Student: What surface does this nanobody cover on its target, an RNA polymerase sigma-70 region 4 domain-containing protein?

Target: MMAREELQAVRHTEQRMRALEIQLDAINRDLHSEAIQICESGDAMPRISKHLQECREELNREWDELIDSRNKIKHVISQIADGQYRDVLNLRYINALPWEQIAVELGYSWRQVHRLHKRAIAEFEKMA

Starting nanobody: QVQLVESGGGLVQAGGSLRLSCAASGFTSGIERTGWYRQAPGKQRELVAAIFSGGFTYYADFVEGRFTISRGNAKNTVYLQMNSLSVEDTAVYYCATTVRLEPDDLDRYWGQGTQVTVSS

Structure prediction before any mutation:
Amino acid sequence: MMAREELQAVRHTEQRMRALEIQLDAINRDLHSEAIQICESGDAMPRISKHLQECREELNREWDELIDSRNKIKHVISQIADGQYRDVLNLRYINALPWEQIAVELGYSWRQVHRLHKRAIAEFEKMA
Amino acid sequence: QVQLVESGGGLVQAGGSLRLSCAASGFTSGIERTGWYRQAPGKQRELVAAIFSGGFTYYADFVEGRFTISRGNAKNTVYLQMNSLSVEDTAVYYCATTVRLEPDDLDRYWGQGTQVTVSS
Repeated sequence: MMAREELQAVRHTEQRMRALEIQLDAINRDLHSEAIQICESGDAMPRISKHLQECREELNREWDELIDSRNKIKHVISQIADGQYRDVLNLRYINALPWEQIAVELGYSWRQVHRLHKRAIAEFEKMA
Repeated sequence: QVQLVESGGGLVQAGGSLRLSCAASGFTSGIERTGWYRQAPGKQRELVAAIFSGGFTYYADFVEGRFTISRGNAKNTVYLQMNSLSVEDTAVYYCATTVRLEPDDLDRYWGQGTQVTVSS
């Protein structure tokens, strides 16, 4: 399958998980406010509550999918025999570092990092 | 090394209650979310309830107010209080904890599961 697409998506996993937590917290507050309103007015529509509950379920499902995908990617990387391949993939996709910082961390030139990355991706794709 | 130990499962009559525990060891902090999941025979595993580090909780619609997720005093134990159980709640219940042990070690760990069987 499209291993590069999975790798690129996982770079943003932590940002997406934080955004989902904020959305879930906001939905929880809306559901709490709606429950209070229903008790006070007596004519609130359950349709809005059902929509919010469905959104909440979908966001929780996505949260689980994000961590599952991250775990899968980390596992595949850990199976790569070459330590330099593991290092560049972890720094780029799990730690989400920019290329300049990866070059500093590894002590390589930009050209060396990109060549190493190309080889690491090929190895990852064989295992994915 | 993170380990999760589940307990509290068993056989209970319909309408009864059980309290599941999930105790985590191998870390001092960094827990971001703990969830209870269940898997009945022939069905996919599904999220039942979750509690985030900030205290926010989530419950699946099928819970219908019957279950409560909470954290213990030590913060490394999470409970699922299950009331008004029905035969449809029969499943293996798993806890899973997402934890950051190191800056680059955000991962999810699973318990072995505990069987809950509700008889009519």

Tutor: A helical face where the target's Leu24, Trp63 and Ile67 lie among charged residues, including Glu21, Asp64, Asp68 and Lys74. Numbering is sequential along each chain, not an antibody scheme. All structures and binding changes here are computed, without confirmation by measurement. Each candidate is compared with the parent, the best design so far.

Student: How does Thr98Val affect complex formation?

Tutor: It is predicted to favour it, so this candidate becomes the parent. Either residue at this CDR3 position rests against the target's Trp63 and Ile67. Swapping a hydroxyl for a methyl probably suits those nonpolar neighbours.

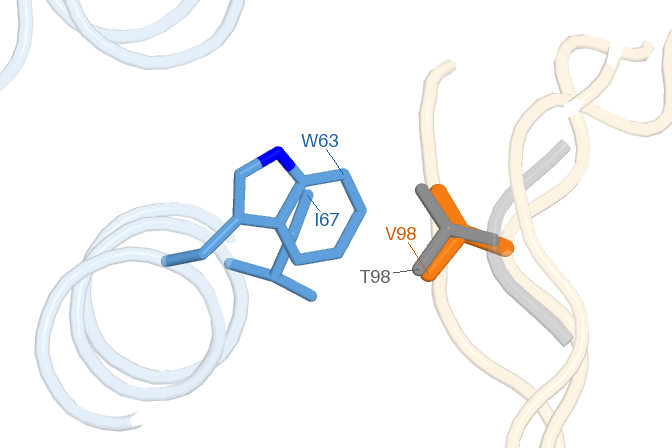
Thr98Val beside Trp63 and Ile67, with the old side chain gray, the new one orange and target residues blue. Dashes in these pictures mark polar contacts in a single prediction; the description keeps to bonds found in a majority of the models.

Student: I only have budget for improvements. Does Phe52Trp with Asp107Ile qualify?

Tutor: It doesn't; predicted binding falls sharply. In the parent, CDR2's Phe52 meets the target's Glu21 and Trp63, and CDR3's Asp107 pairs with target Lys74. The candidate cannot be placed reliably, and neither substitution can be singled out.

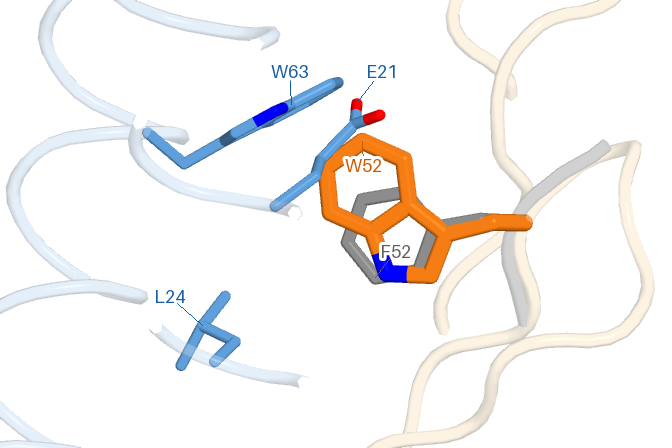
Phe52Trp laid onto the parent's pose, near target Glu21, Leu24 and Trp63.

Student: Pick the word for binding with Tyr58Gln: stronger or weaker?

Tutor: Stronger, by prediction, and it carries forward. The CDR2 tyrosine lies against the target's Arg56 and Asn60 and hydrogen-bonds to Glu57. Glutamine instead touches target Leu24 and hydrogen-bonds to Asn28 and Asn60, plausibly a better match for those amides.

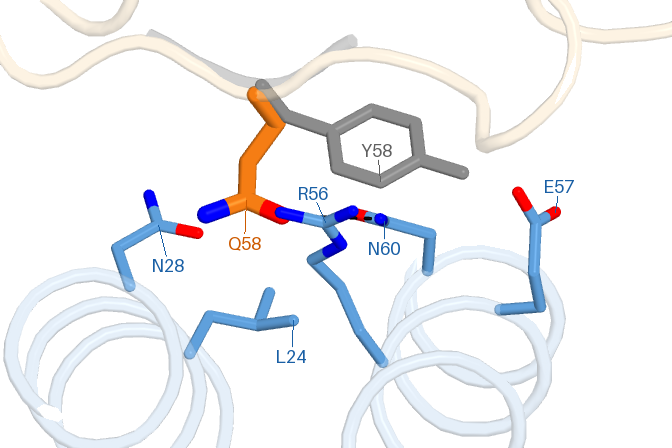
Tyr58Gln with target Leu24, Asn28, Arg56, Glu57 and Asn60.

Student: Is binding worse or better with Leu106Phe?

Tutor: Neither; it is computed to be about the same, so leucine stays. This CDR3 position still touches the target's Glu14 and Arg70, but exchanges Ile67 for Met17 and a backbone hydrogen bond to Lys74, apparently an even trade.

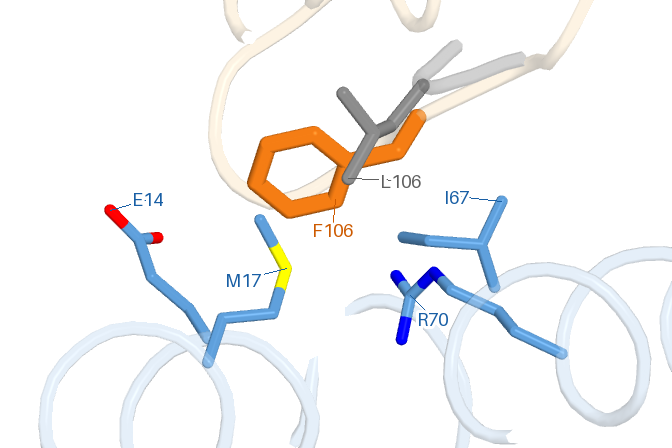
Leu106Phe with target Glu14, Met17, Ile67 and Arg70.

Student: Before I order Glu32Tyr with Pro103Gly, does the pair hurt binding?

Tutor: No, it is predicted to help, and both join the parent. In CDR1, Glu32 forms a salt bridge with target Arg18; tyrosine instead lies against the target's Arg18, Glu21 and Trp63, hydrogen-bonding to Glu21. In CDR3, proline only grazes target Arg70, whereas glycine's backbone bonds to target Asn95. Either substitution could supply the gain.

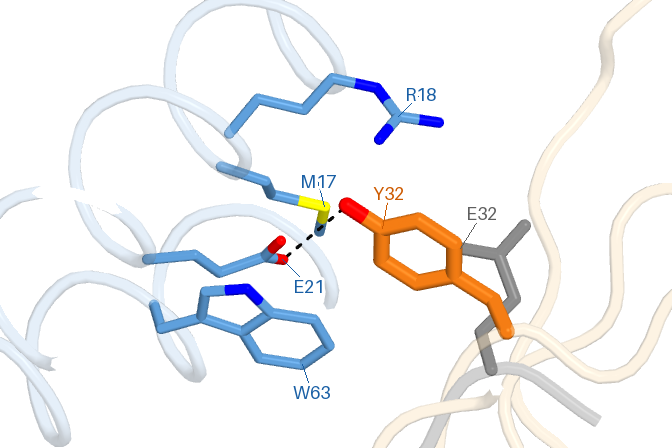
Glu32Tyr with target Met17, Arg18, Glu21 and Trp63.

Student: Summarise the consequence of Arg33Leu with Phe56Ile.

Tutor: Greatly reduced predicted binding, with no dependable pose. The parent's Arg33, in CDR1, rests on target Trp63 and pairs with Asp64, while CDR2's Phe56 covers target Leu24 and Asp25. Losing the charge may matter, but this pair doesn't isolate it.

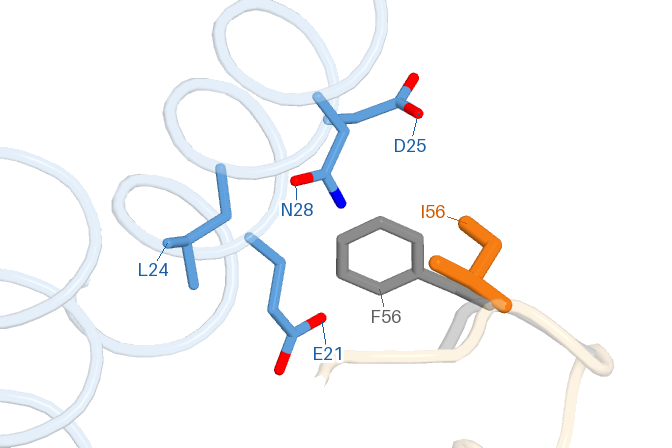
Phe56Ile laid onto the parent's pose, near target Glu21, Leu24, Asp25 and Asn28.

Student: Predict the effect of Arg108Asn on complex formation.

Tutor: Formation is predicted to be strongly disfavoured, and the arrangement becomes uncertain. This CDR3 arginine bridges to the target's Asp64 and Asp68 and leans on Ile67. Short, neutral asparagine presumably cannot serve that acidic patch.

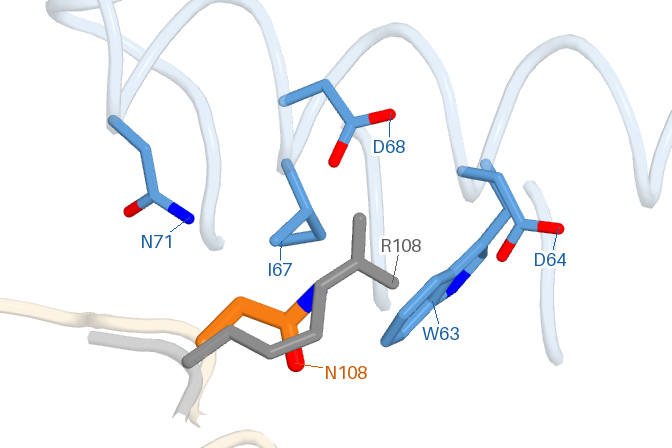
Arg108Asn with target Trp63, Asp64, Ile67, Asp68 and Asn71.

Student: Does Arg33Ile earn a place in my budget?

Tutor: No; computed binding drops steeply, leaving no trustworthy pose. Isoleucine is nonpolar and cannot replace the salt bridge to target Asp64, which suggests this position needs arginine's charge or reach.

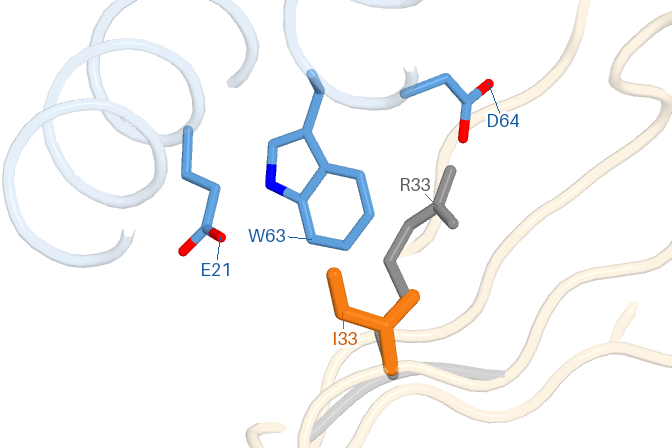
Arg33Ile laid onto the parent's pose, near target Glu21, Trp63 and Asp64.

Student: Stronger or weaker with Tyr32Gln?

Tutor: Weaker, as modelled. Tyrosine's contacts with the target's Arg18, Glu21 and Trp63 disappear, and glutamine finds no lasting partner. The ring probably provides useful coverage.

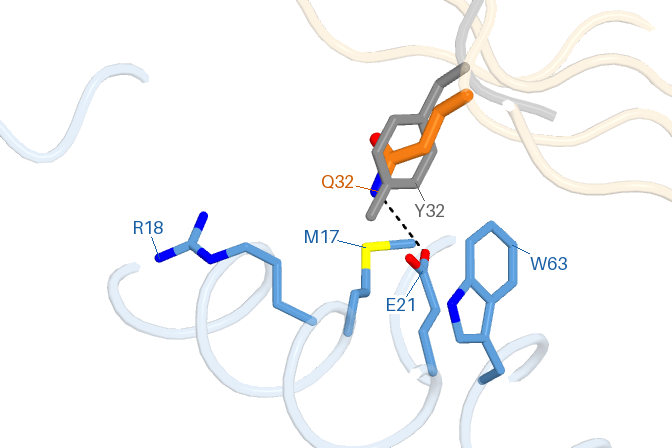
Tyr32Gln with target Met17, Arg18, Glu21 and Trp63.

Student: Is binding worse or better with Phe52Leu?

Tutor: Far worse, in the prediction. Leucine keeps contact with target Glu21 but loses Trp63, and the binder's Phe56 comes off target Leu24. Phenylalanine seems to fill this space better.

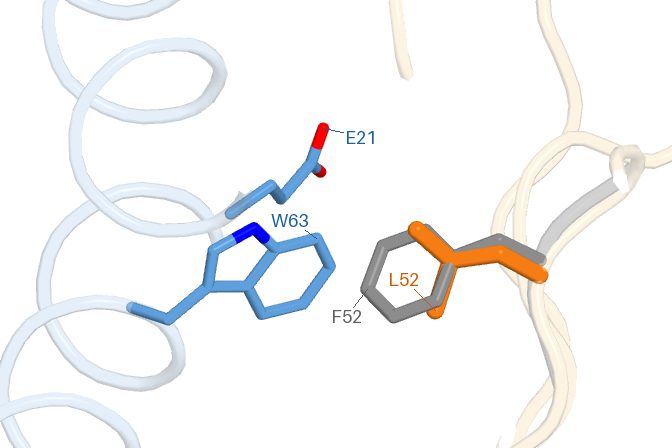
Phe52Leu with target Glu21 and Trp63.

Student: Before Thr57Ser with Leu106Phe goes on the order sheet, does it hurt?

Tutor: Yes, predicted binding suffers. In CDR2, threonine only brushes target Asn28, while serine's backbone hydrogen-bonds to it. Phe106 adds contact with target Met17 and touches Arg70, though leucine's backbone bond to that arginine is gone. Leu106Phe alone is neutral in an earlier parent, so serine is suspect, but the contacts don't clearly explain the loss.

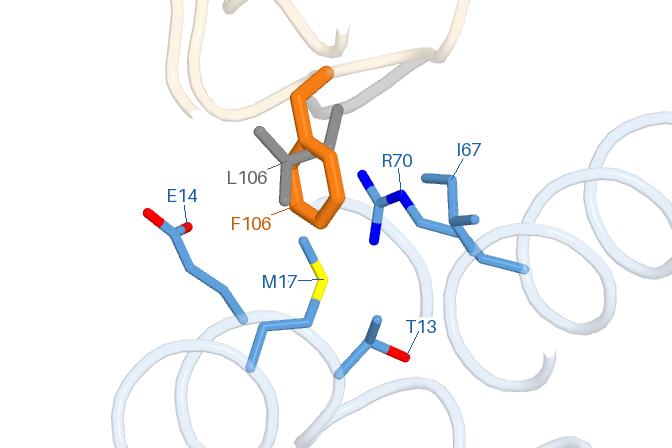
Leu106Phe with target Thr13, Glu14, Met17, Ile67 and Arg70.

Student: Sum up Gln58Asn for me.

Tutor: Reduced binding is expected. Asparagine hydrogen-bonds to the target's Asn28 and Asn60, but gives up glutamine's packing against Leu24 and Asn60. Length appears to matter alongside the amide.

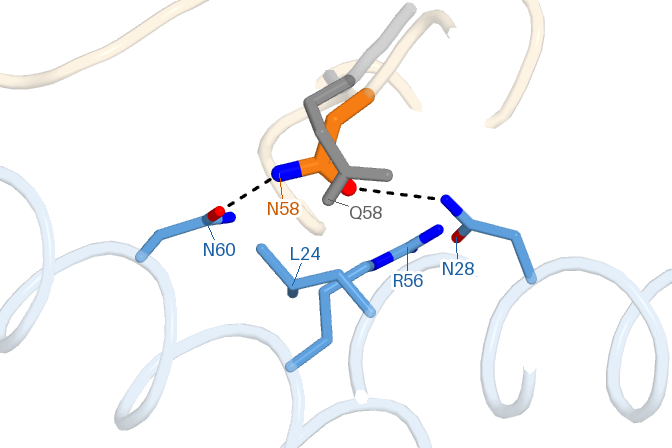
Gln58Asn with target Leu24, Asn28, Arg56 and Asn60.

Student: What do Phe56Lys and Arg108Leu together do to complex formation?

Tutor: They are predicted to disfavour it heavily, and no reliable pose emerges. They remove both the ring over target Leu24 and Asp25 and the charge facing target Asp64 and Asp68. Given Arg108Asn, losing the arginine could be enough.

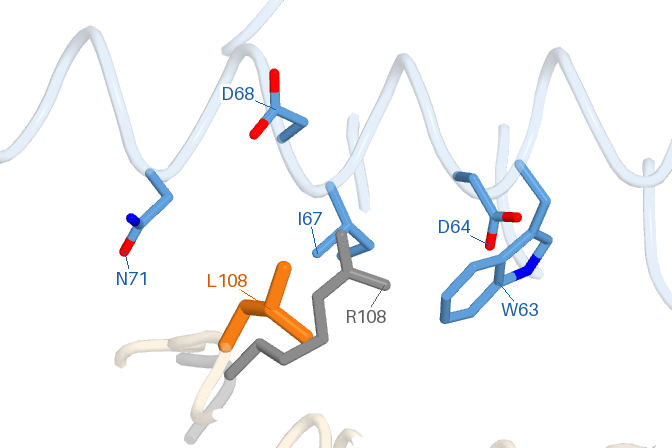
Arg108Leu with target Trp63, Asp64, Ile67, Asp68 and Asn71.

Student: Does Tyr32Phe with Arg100Leu qualify for my budget?

Tutor: It doesn't; modelled binding goes far down. Phe32 touches the target's Met17, Arg18 and Trp63 but lacks the hydroxyl that bonds to Glu21. In CDR3, Leu100 escapes a nearby like charge, target Arg18, yet reduces a salt bridge with target Glu14 to simple contact. Either polar loss may be responsible.

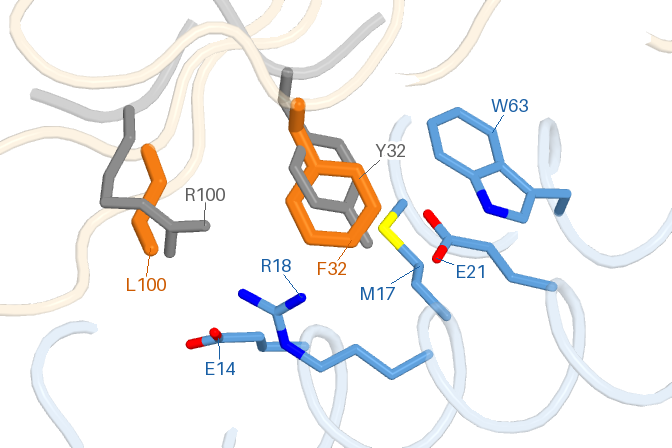
Tyr32Phe and Arg100Leu with target Glu14, Met17, Arg18, Glu21 and Trp63.

Student: Which word fits Asp107Ser: stronger or weaker?

Tutor: Neither; predicted binding is about equal, and the parent stays. A hydrogen bond replaces the salt bridge to target Lys74, so the charge seems dispensable.

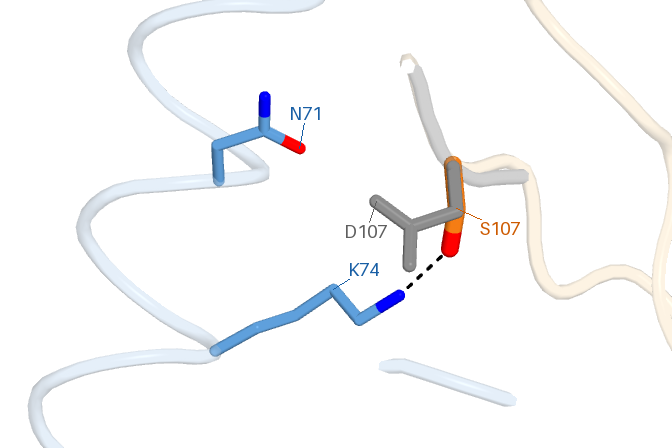
Asp107Ser with target Asn71 and Lys74.

Student: Worse or better with Phe52Asn and Phe56Ser?

Tutor: Worse, as computed. Asn52 loses target Trp63 and scarcely reaches Glu21. Ser56 trades packing on target Leu24 and Asp25 for a hydrogen bond to the latter. The binder's Arg33 also loses its salt bridge. The contacts don't explain why this costs less than Phe52Leu.

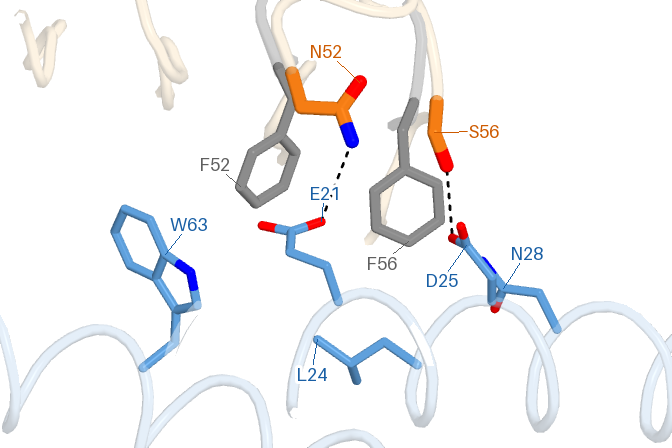
Phe56Ser and Phe52Asn with target Glu21, Leu24, Asp25, Asn28 and Trp63.

Student: Before I order Phe52Tyr, does it hurt binding?

Tutor: Yes, binding is predicted to suffer badly. The added hydroxyl may not fit where phenylalanine meets the target's Glu21 and Trp63, though without a credible pose that is conjecture.

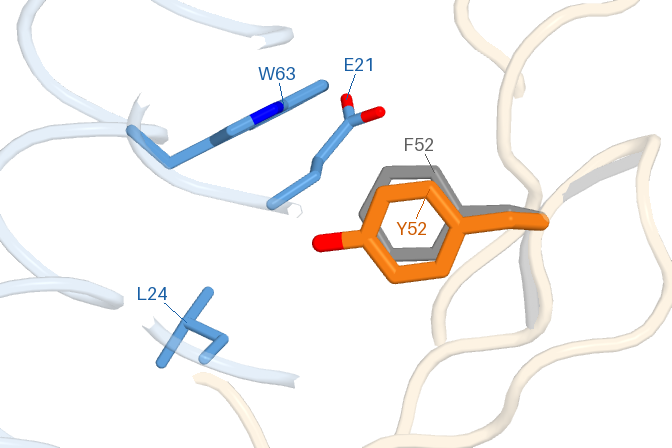
Phe52Tyr laid onto the parent's pose, near target Glu21, Leu24 and Trp63.

Student: Which design comes out best overall?

Tutor: The one carrying Glu32Tyr, Tyr58Gln, Thr98Val and Pro103Gly. Its predicted binding is far better than the starting nanobody's, with moderate confidence in the interface.

Final nanobody: QVQLVESGGGLVQAGGSLRLSCAASGFTSGIYRTGWYRQAPGKQRELVAAIFSGGFTQYADFVEGRFTISRGNAKNTVYLQMNSLSVEDTAVYYCATVVRLEGDDLDRYWGQGTQVTVSS

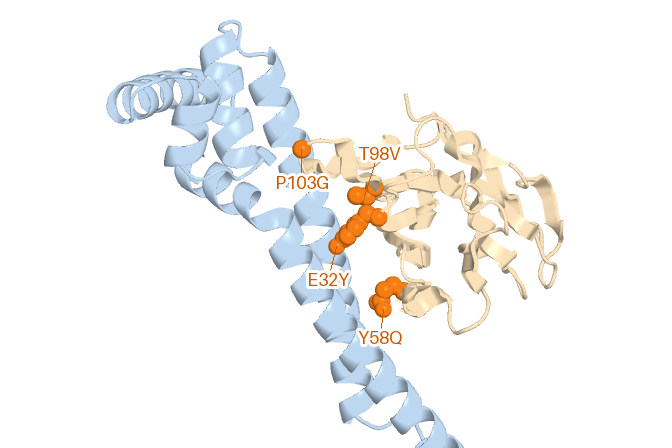
The final complex, with the target pale blue, the binder pale orange and side chains that differ from the start as orange spheres.

Student: So what does this target want from a binder?

Tutor: The predictions favour close packing around the target's Trp63, supplied by the binder's Val98, Tyr32 and Phe52. They favour arginines at binder positions 33 and 108, facing the acidic patch of target Asp64 and Asp68. At binder position 58 they prefer glutamine, which both hydrogen-bonds to target Asn60 and reaches Leu24.

They argue against removing either arginine, shortening Gln58, or replacing Tyr32 or Phe52, where even an added hydroxyl is costly. Keeping the binder's Phe56 and Arg100 looks prudent, though both change only in paired substitutions. Binder positions 106 and 107 appear more forgiving, accepting phenylalanine and serine respectively as single substitutions with little predicted effect.